The target was a bacterial nucleotidyltransferase domain-containing protein.

Target sequence: MDQAAAINLARQYKSCVQRLIEDAELIMFGSFAKGSFTDDSDIDIAIIVAEMQGDYFDIVPKLWELRGEIDSRIEPVMIEKNFDPSGFLAEVERTGIRI

Starting minibinder sequence: SELEEKIERIEEFLEFFEDQRDRLMEKMKEAKEKGDEEEEEDLRERFRLVEVQIARVKDKIDDVKEELEAEREEEEERRRRRR

Folding the sequences together gives this model.
């Protein structure tokens, strides 16, 4: 699978995610974004929200369930702009491809 | 009860994060063996995020267990006061 195919799957995933979180922003990061992917690479997708609407512990499992409708290589990571103690959002924005 | 069902759901999701953590550790080991320092660093940043997520889930499990204990104590009090 090449980068163009991964981007297409990420767009399909975005459509599913936005039914759950209307204003979610998606960035594909990791090897597919950097061009260093292999046949074993996951499709790493950051789902970015300004602040969590609803219960984090209900929503995050649903993000993982939604990948089953698209492609099991999708690995979602939710990032809340108002709670990012690891600072991962900055890295994703620097290295990723906005979907 | 609702709280017991909630604990079970969150514990299942904790297992998901722990499996992801374990897989990242394996990938970091492989990257180190290949000498791929850029890949190892990328995986380490992802590992730090997963550790934050695991801690958050564990804290939530503890909070819900405390709520369940409080609920059981109130029900015990109500039963003792009814006659």

All structures and binding changes here were computed predictions, not laboratory measurements.

## Mutant L49F

Swapping in L49F gave a stronger predicted binder. Leu49, on the binder's second helix, had rested against the target's Val77 and Phe88. Phenylalanine kept both and also reached Ile79, so the larger ring probably filled this hydrophobic patch more completely. Elsewhere, the binder's Glu39 gained a salt bridge to the target's Lys34. This mutant became the baseline.

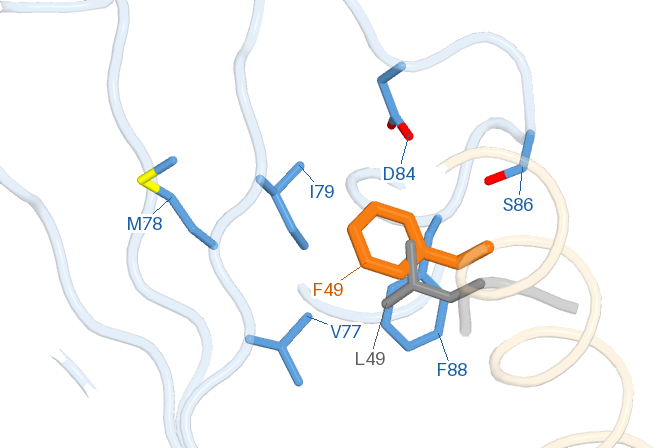
L49F near Val77, Ile79 and Phe88, with the old side chain in gray, the new one in orange and target residues in blue. Each close-up shows one of several predicted models, with close polar atoms joined by dashes; only those that persist from model to model count as bonds in the text.

## Mutant F13L with K60T

For the mutant combining F13L and K60T, the modelled interface bound about as well as before. On the binder's first helix, Phe13 had covered the target's Tyr56, Phe57, Val60 and Pro61, whereas leucine reached only Phe57 and Val60. On the second helix, threonine touched the target's Phe57 just as Lys60 had. The smaller side chains seemed tolerated together, and the baseline stayed.

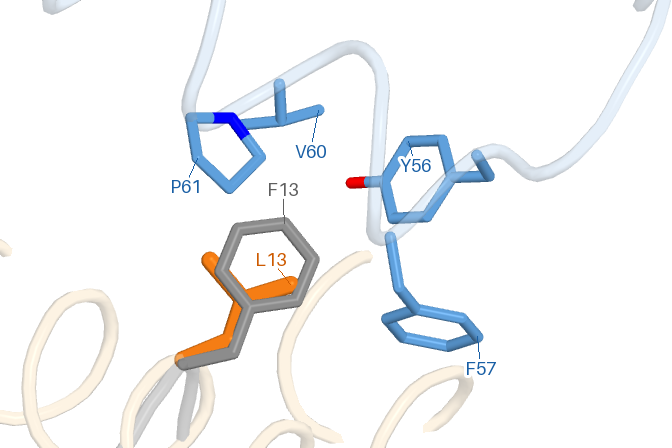
F13L beside the target's Tyr56, Phe57, Val60 and Pro61.

## Mutant R56K

Next came R56K, and the predicted verdict was destabilizing for binding. The binder's Arg56, on the second helix, had paired with the target's Glu80 while lying against Tyr56 and Phe83. Lysine kept the salt bridge but lost both rings, which suggested that arginine's flat guanidinium group offered more than charge. The binder's Glu39 also lost its bridge, and its Val52 left the target's Phe83. The mutation was dropped.

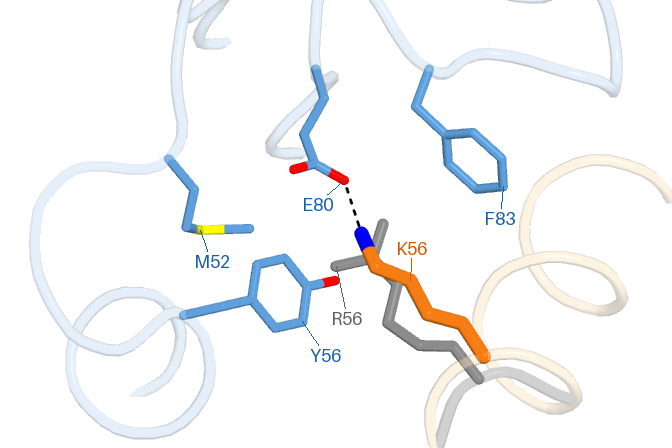
R56K with the target's Tyr56, Glu80 and Phe83.

## Mutant F13M with R56M

It seemed that F13M and R56M together left predicted affinity far lower. The mutant could not be placed reliably on the target, so its contacts were unknown. Methionine could supply neither the ring of the binder's Phe13 nor the charge that Arg56 offered the target's Glu80. The lysine result cast suspicion on position 56, but the blame could not be divided. Neither mutation was kept.

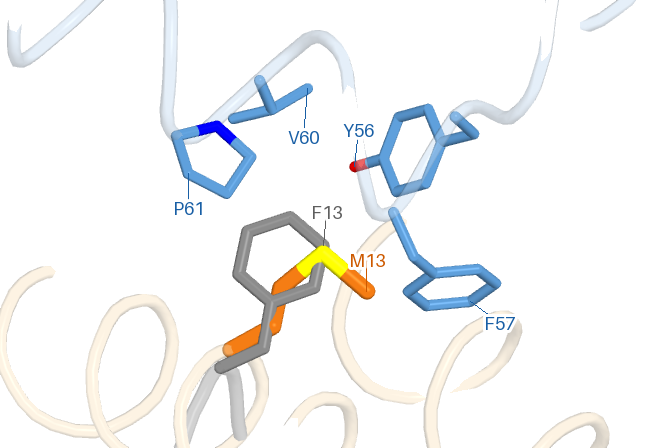
F13M near the target's Tyr56, Phe57, Val60 and Pro61, with the mutant laid onto the earlier design's pose.

## Mutant Q53E

With Q53E swapped in, the binder ended up weaker in the prediction. Gln53, on the binder's second helix, had hydrogen-bonded to the target's Tyr56, while glutamate found no lasting partner. The binder's Val52 and Arg56 lost aromatic contacts, and the Glu39 bridge disappeared. A negative charge may have been harder to accommodate here than a neutral amide. Glutamine stayed.

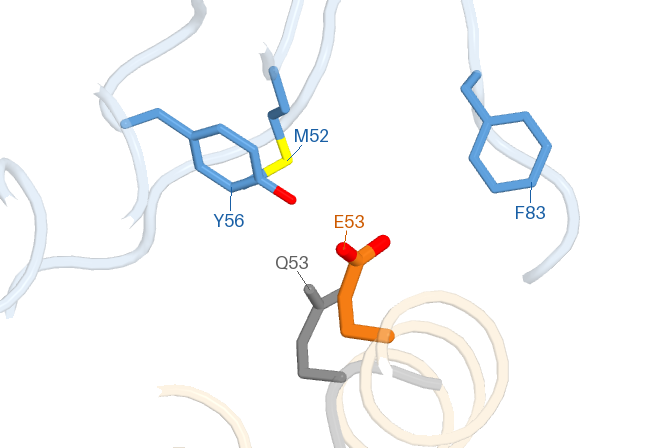
Q53E near the target's Met52, Tyr56 and Phe83.

## Mutant F16Y

For the F16Y mutant, predicted binding was essentially unchanged. Phe16, on the binder's first helix, had leaned on the target's Trp64. Tyrosine did too, and added packing and a hydrogen bond with Glu75. The binder's Asp42 gained a salt bridge to the target's Arg94, but its Phe13 and Glu45 lost contact with the target's Tyr56 and Phe88, respectively. Gains and losses may have cancelled, and the baseline stood.

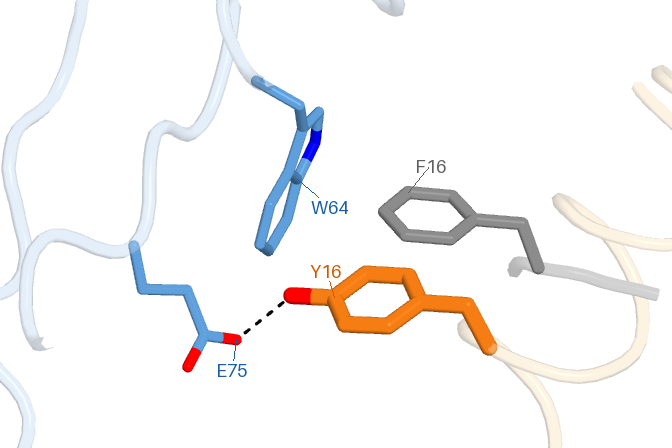
F16Y with the target's Trp64 and Glu75.

## Mutant K27H with Q53D

The next mutant paired K27H with Q53D, and the computed verdict was strongly destabilizing. No trustworthy pose emerged. In the baseline, Lys27 on the binder's first helix had formed a salt bridge with the target's Asp42, and Gln53 had bonded to the target's Tyr56. A mostly neutral histidine and a short, acidic aspartate were plausibly poor substitutes, though their effects were not separated. Both were discarded.

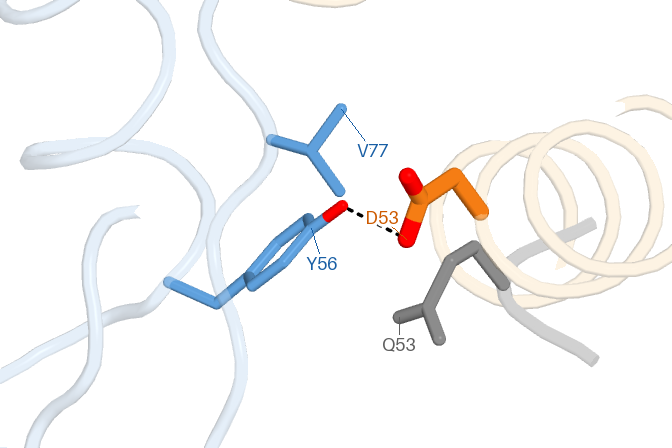
Q53D near the target's Tyr56 and Val77.

## Mutant I10L with R46H

Together, I10L and R46H appeared to leave predicted affinity higher. Leucine, on the binder's first helix, touched the target's Phe57 as isoleucine had. On the second helix, histidine preserved Arg46's packing against the target's Phe29 and Phe88 but gave up its salt bridges to Asp44 and Glu75. The contacts did not explain the gain, and neither mutation could claim it alone. Both entered the baseline.

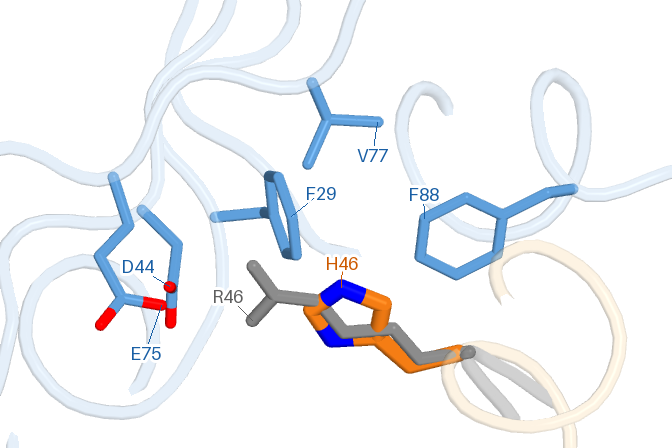
R46H among the target's Phe29, Asp44, Glu75 and Phe88.

## Mutant V57W

Introducing V57W made for a stronger binder in the model. Val57, on the binder's second helix, had only grazed the target's Phe57. Tryptophan spread across the target's Tyr56, Phe57, Val60 and Pro61 and hydrogen-bonded to Tyr56, while the binder's Phe17 gained contact with that same Val60. The broad indole ring probably covered hydrophobic surface that valine could not reach. This became the new baseline.

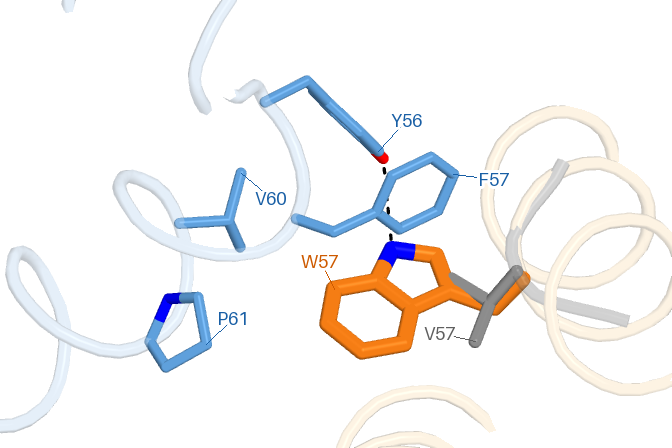
V57W against the target's Tyr56, Phe57, Val60 and Pro61.

## Mutant F16H

For the F16H mutant, the interface was predicted to bind much as the baseline did. By now the binder's Phe16 no longer held a consistent contact with the target, and histidine made none either. As with tyrosine earlier, the choice of ring seemed to matter little. Phenylalanine remained.

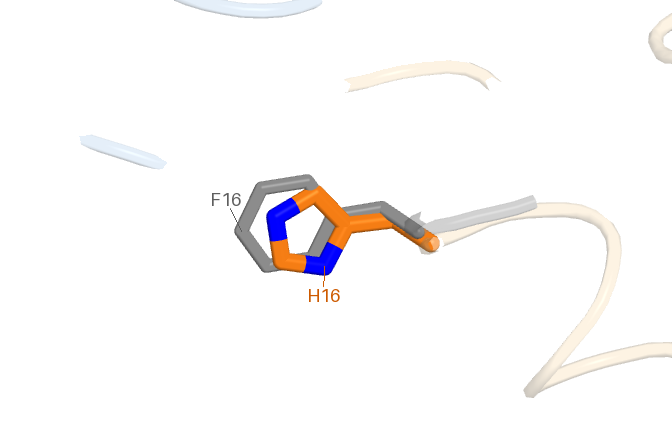
F16H, with no target residue close enough to be drawn.

## Mutant R56K on the later baseline

R56K came up again, and the model judged it destabilizing for binding. In this baseline, the binder's Arg56 lay against the target's Tyr56, Phe57 and Phe83 and bridged to Glu80. Lysine retained only Tyr56, and the binder's Val52 slipped off the target's Pro85. Lysine had thus fallen short both with and without the salt bridge, pointing again to arginine's shape and reach. Arginine stayed.

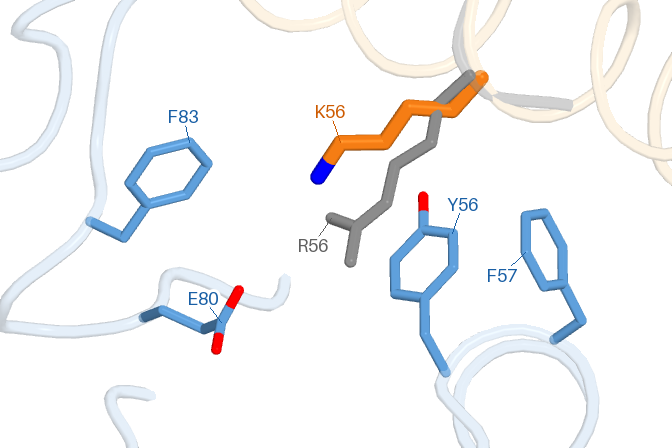
R56K with the target's Tyr56, Phe57, Glu80 and Phe83.

## Mutant E12T

It seemed that E12T left predicted affinity about where it was. Neither glutamate nor threonine at this spot on the binder's first helix engaged the target consistently, so removing the charge presumably cost the interface nothing. The baseline was unchanged.

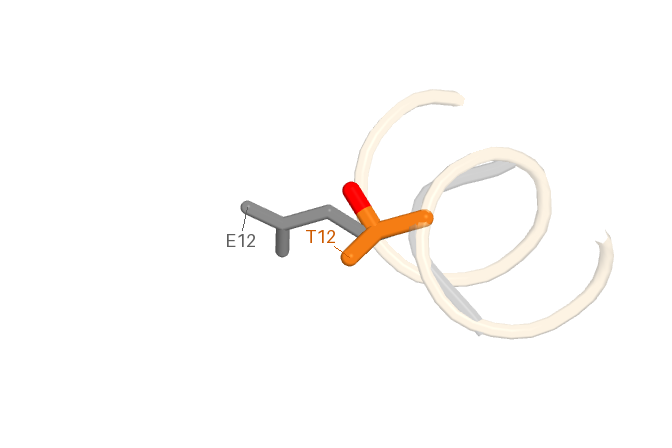
E12T, with no target residue near enough to appear.

## Mutant V52G

With V52G swapped in, the binder was predicted to hold on much like the baseline. Val52, on the binder's second helix, had touched the target's Pro85, and glycine gave that up. The hydrogen bonds from the binder's Gln53 and Trp57 to the target's Tyr56 also vanished, suggesting that none of these contacts was indispensable. Glycine generally destabilizes helices, a separate matter from the interface. Valine stayed.

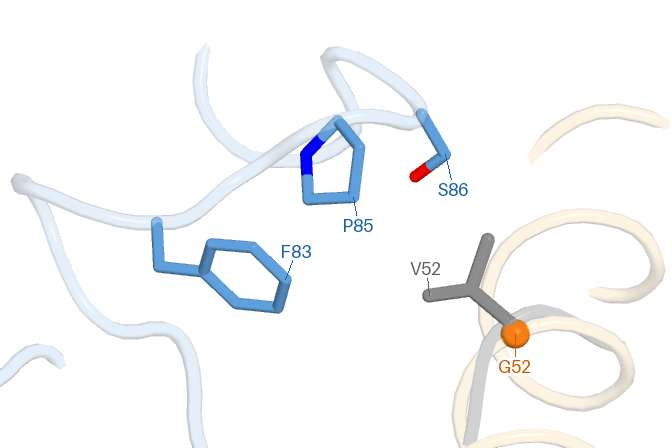
V52G near the target's Phe83, Pro85 and Ser86.

## Mutant Q53E with W57V

For the mutant carrying Q53E and W57V, the modelled interface bound far worse. Back at valine, binder position 57 lost its broad coverage and only brushed the target's Phe57, while the binder's Phe17 left the target's Val60. Glu53 this time kept the hydrogen bond to the target's Tyr56 and packed against it, so that bond was evidently not enough. The earlier single mutants had favored both glutamine and tryptophan, so both mutations probably contributed. Neither was kept.

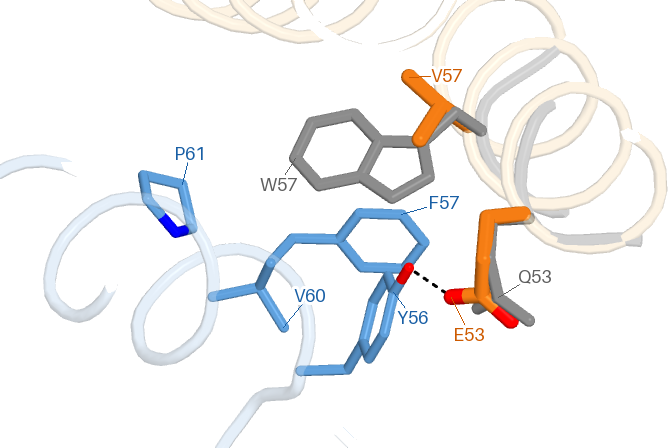
W57V and Q53E with the target's Tyr56, Phe57, Val60 and Pro61.

## Mutant D42S

Then came D42S, with a predicted verdict of neutral for binding. The binder's Asp42, on the second helix, had formed salt bridges with the target's Lys34 and Arg94 but sat near the like-charged Glu91. Serine instead hydrogen-bonded to Lys34 and Glu91, and the binder's Glu38 took up a bridge to Arg94. Lost attraction was perhaps balanced by relieved repulsion and the new pairing. The baseline stood.

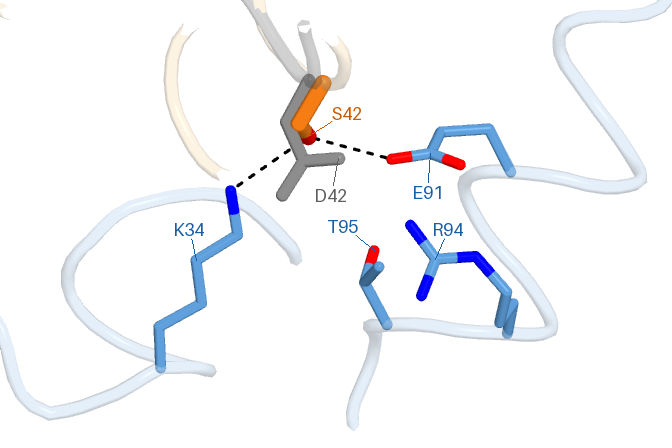
D42S among the target's Lys34, Glu91 and Arg94.

## Mutant R56H

R56H appeared to leave predicted affinity much lower. Of Arg56's partners on the target, histidine kept only Phe83, losing Tyr56, Phe57 and the bridge to Glu80. The pose shifted too: the binder's Phe13 moved from the target's Pro61 and Trp64 to Phe57, and its Phe16 settled on Val60 and Trp64 as Phe17 lost its contact. A short, mostly uncharged ring apparently could not span this site. The mutation was dropped.

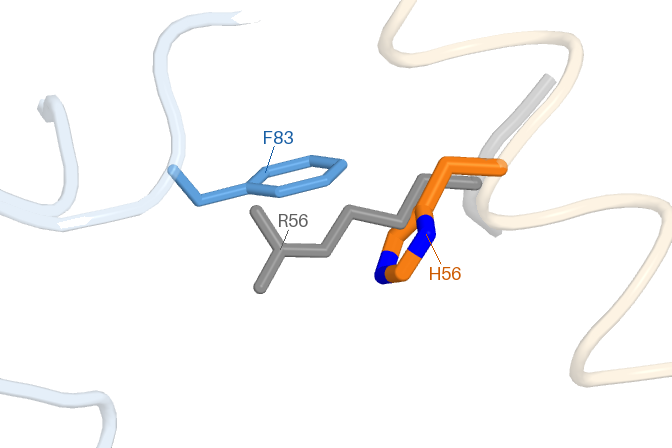
R56H beside the target's Phe83, with the old binder laid onto the new pose.

## Mutant K27N

Swapping in K27N left the binder about level with the baseline in predicted strength. Asparagine lost Lys27's salt bridge to the target's Asp42 and found no stable replacement. That bridge therefore seemed dispensable, which hinted, without proving it, that Q53D had been the greater problem in the earlier pairing with K27H. Lysine was retained.

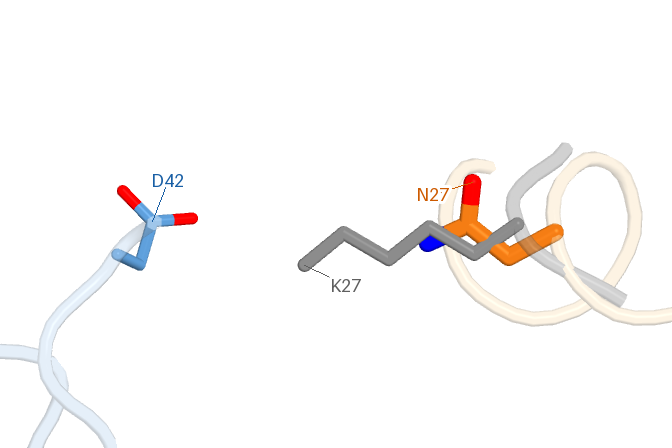
K27N near the target's Asp42.

## What the target wanted

The best design carried I10L, R46H, L49F and V57W. It was predicted to bind far better than the starting design, with a confidently modelled interface.

Final binder sequence: SELEEKIERLEEFLEFFEDQRDRLMEKMKEAKEKGDEEEEEDLREHFRFVEVQIARWKDKIDDVKEELEAEREEEEERRRRRR

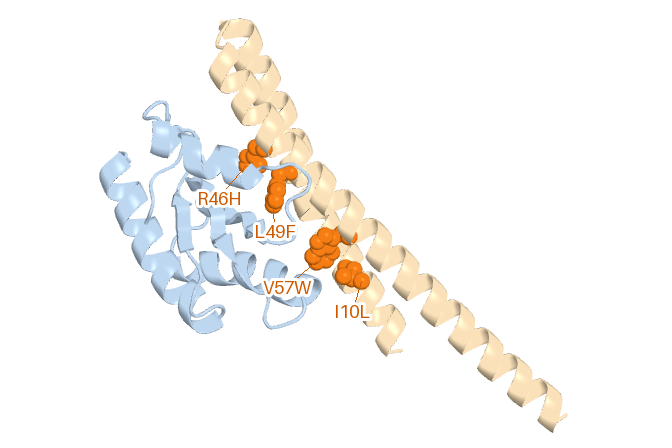
The whole final complex, with the target in pale blue, the binder in pale orange and side chains that differ from the start as orange spheres.

The predictions favored large aromatic side chains on the binder's second helix: phenylalanine at 49 against the target's Val77, Ile79 and Phe88, and tryptophan at 57 across its Tyr56, Phe57, Val60 and Pro61. Between them, they favored a neutral glutamine at 53 and arginine at 56, which could reach the target's Glu80 while lying against the nearby rings.

The binder's Leu10, Phe13 and Phe17 extended the hydrophobic cover from the first helix, and His46 met the target's Phe29 and Phe88, although Leu10 and His46 were supported only as a pair. Binder positions 12, 16, 27, 42 and 52 tolerated the mutations tried, and extra polar contacts did not reliably improve predicted binding.

What the predictions argued against was replacing the binder's Arg56, even with lysine, putting an acid at 53, or returning to smaller side chains at 49 and 57.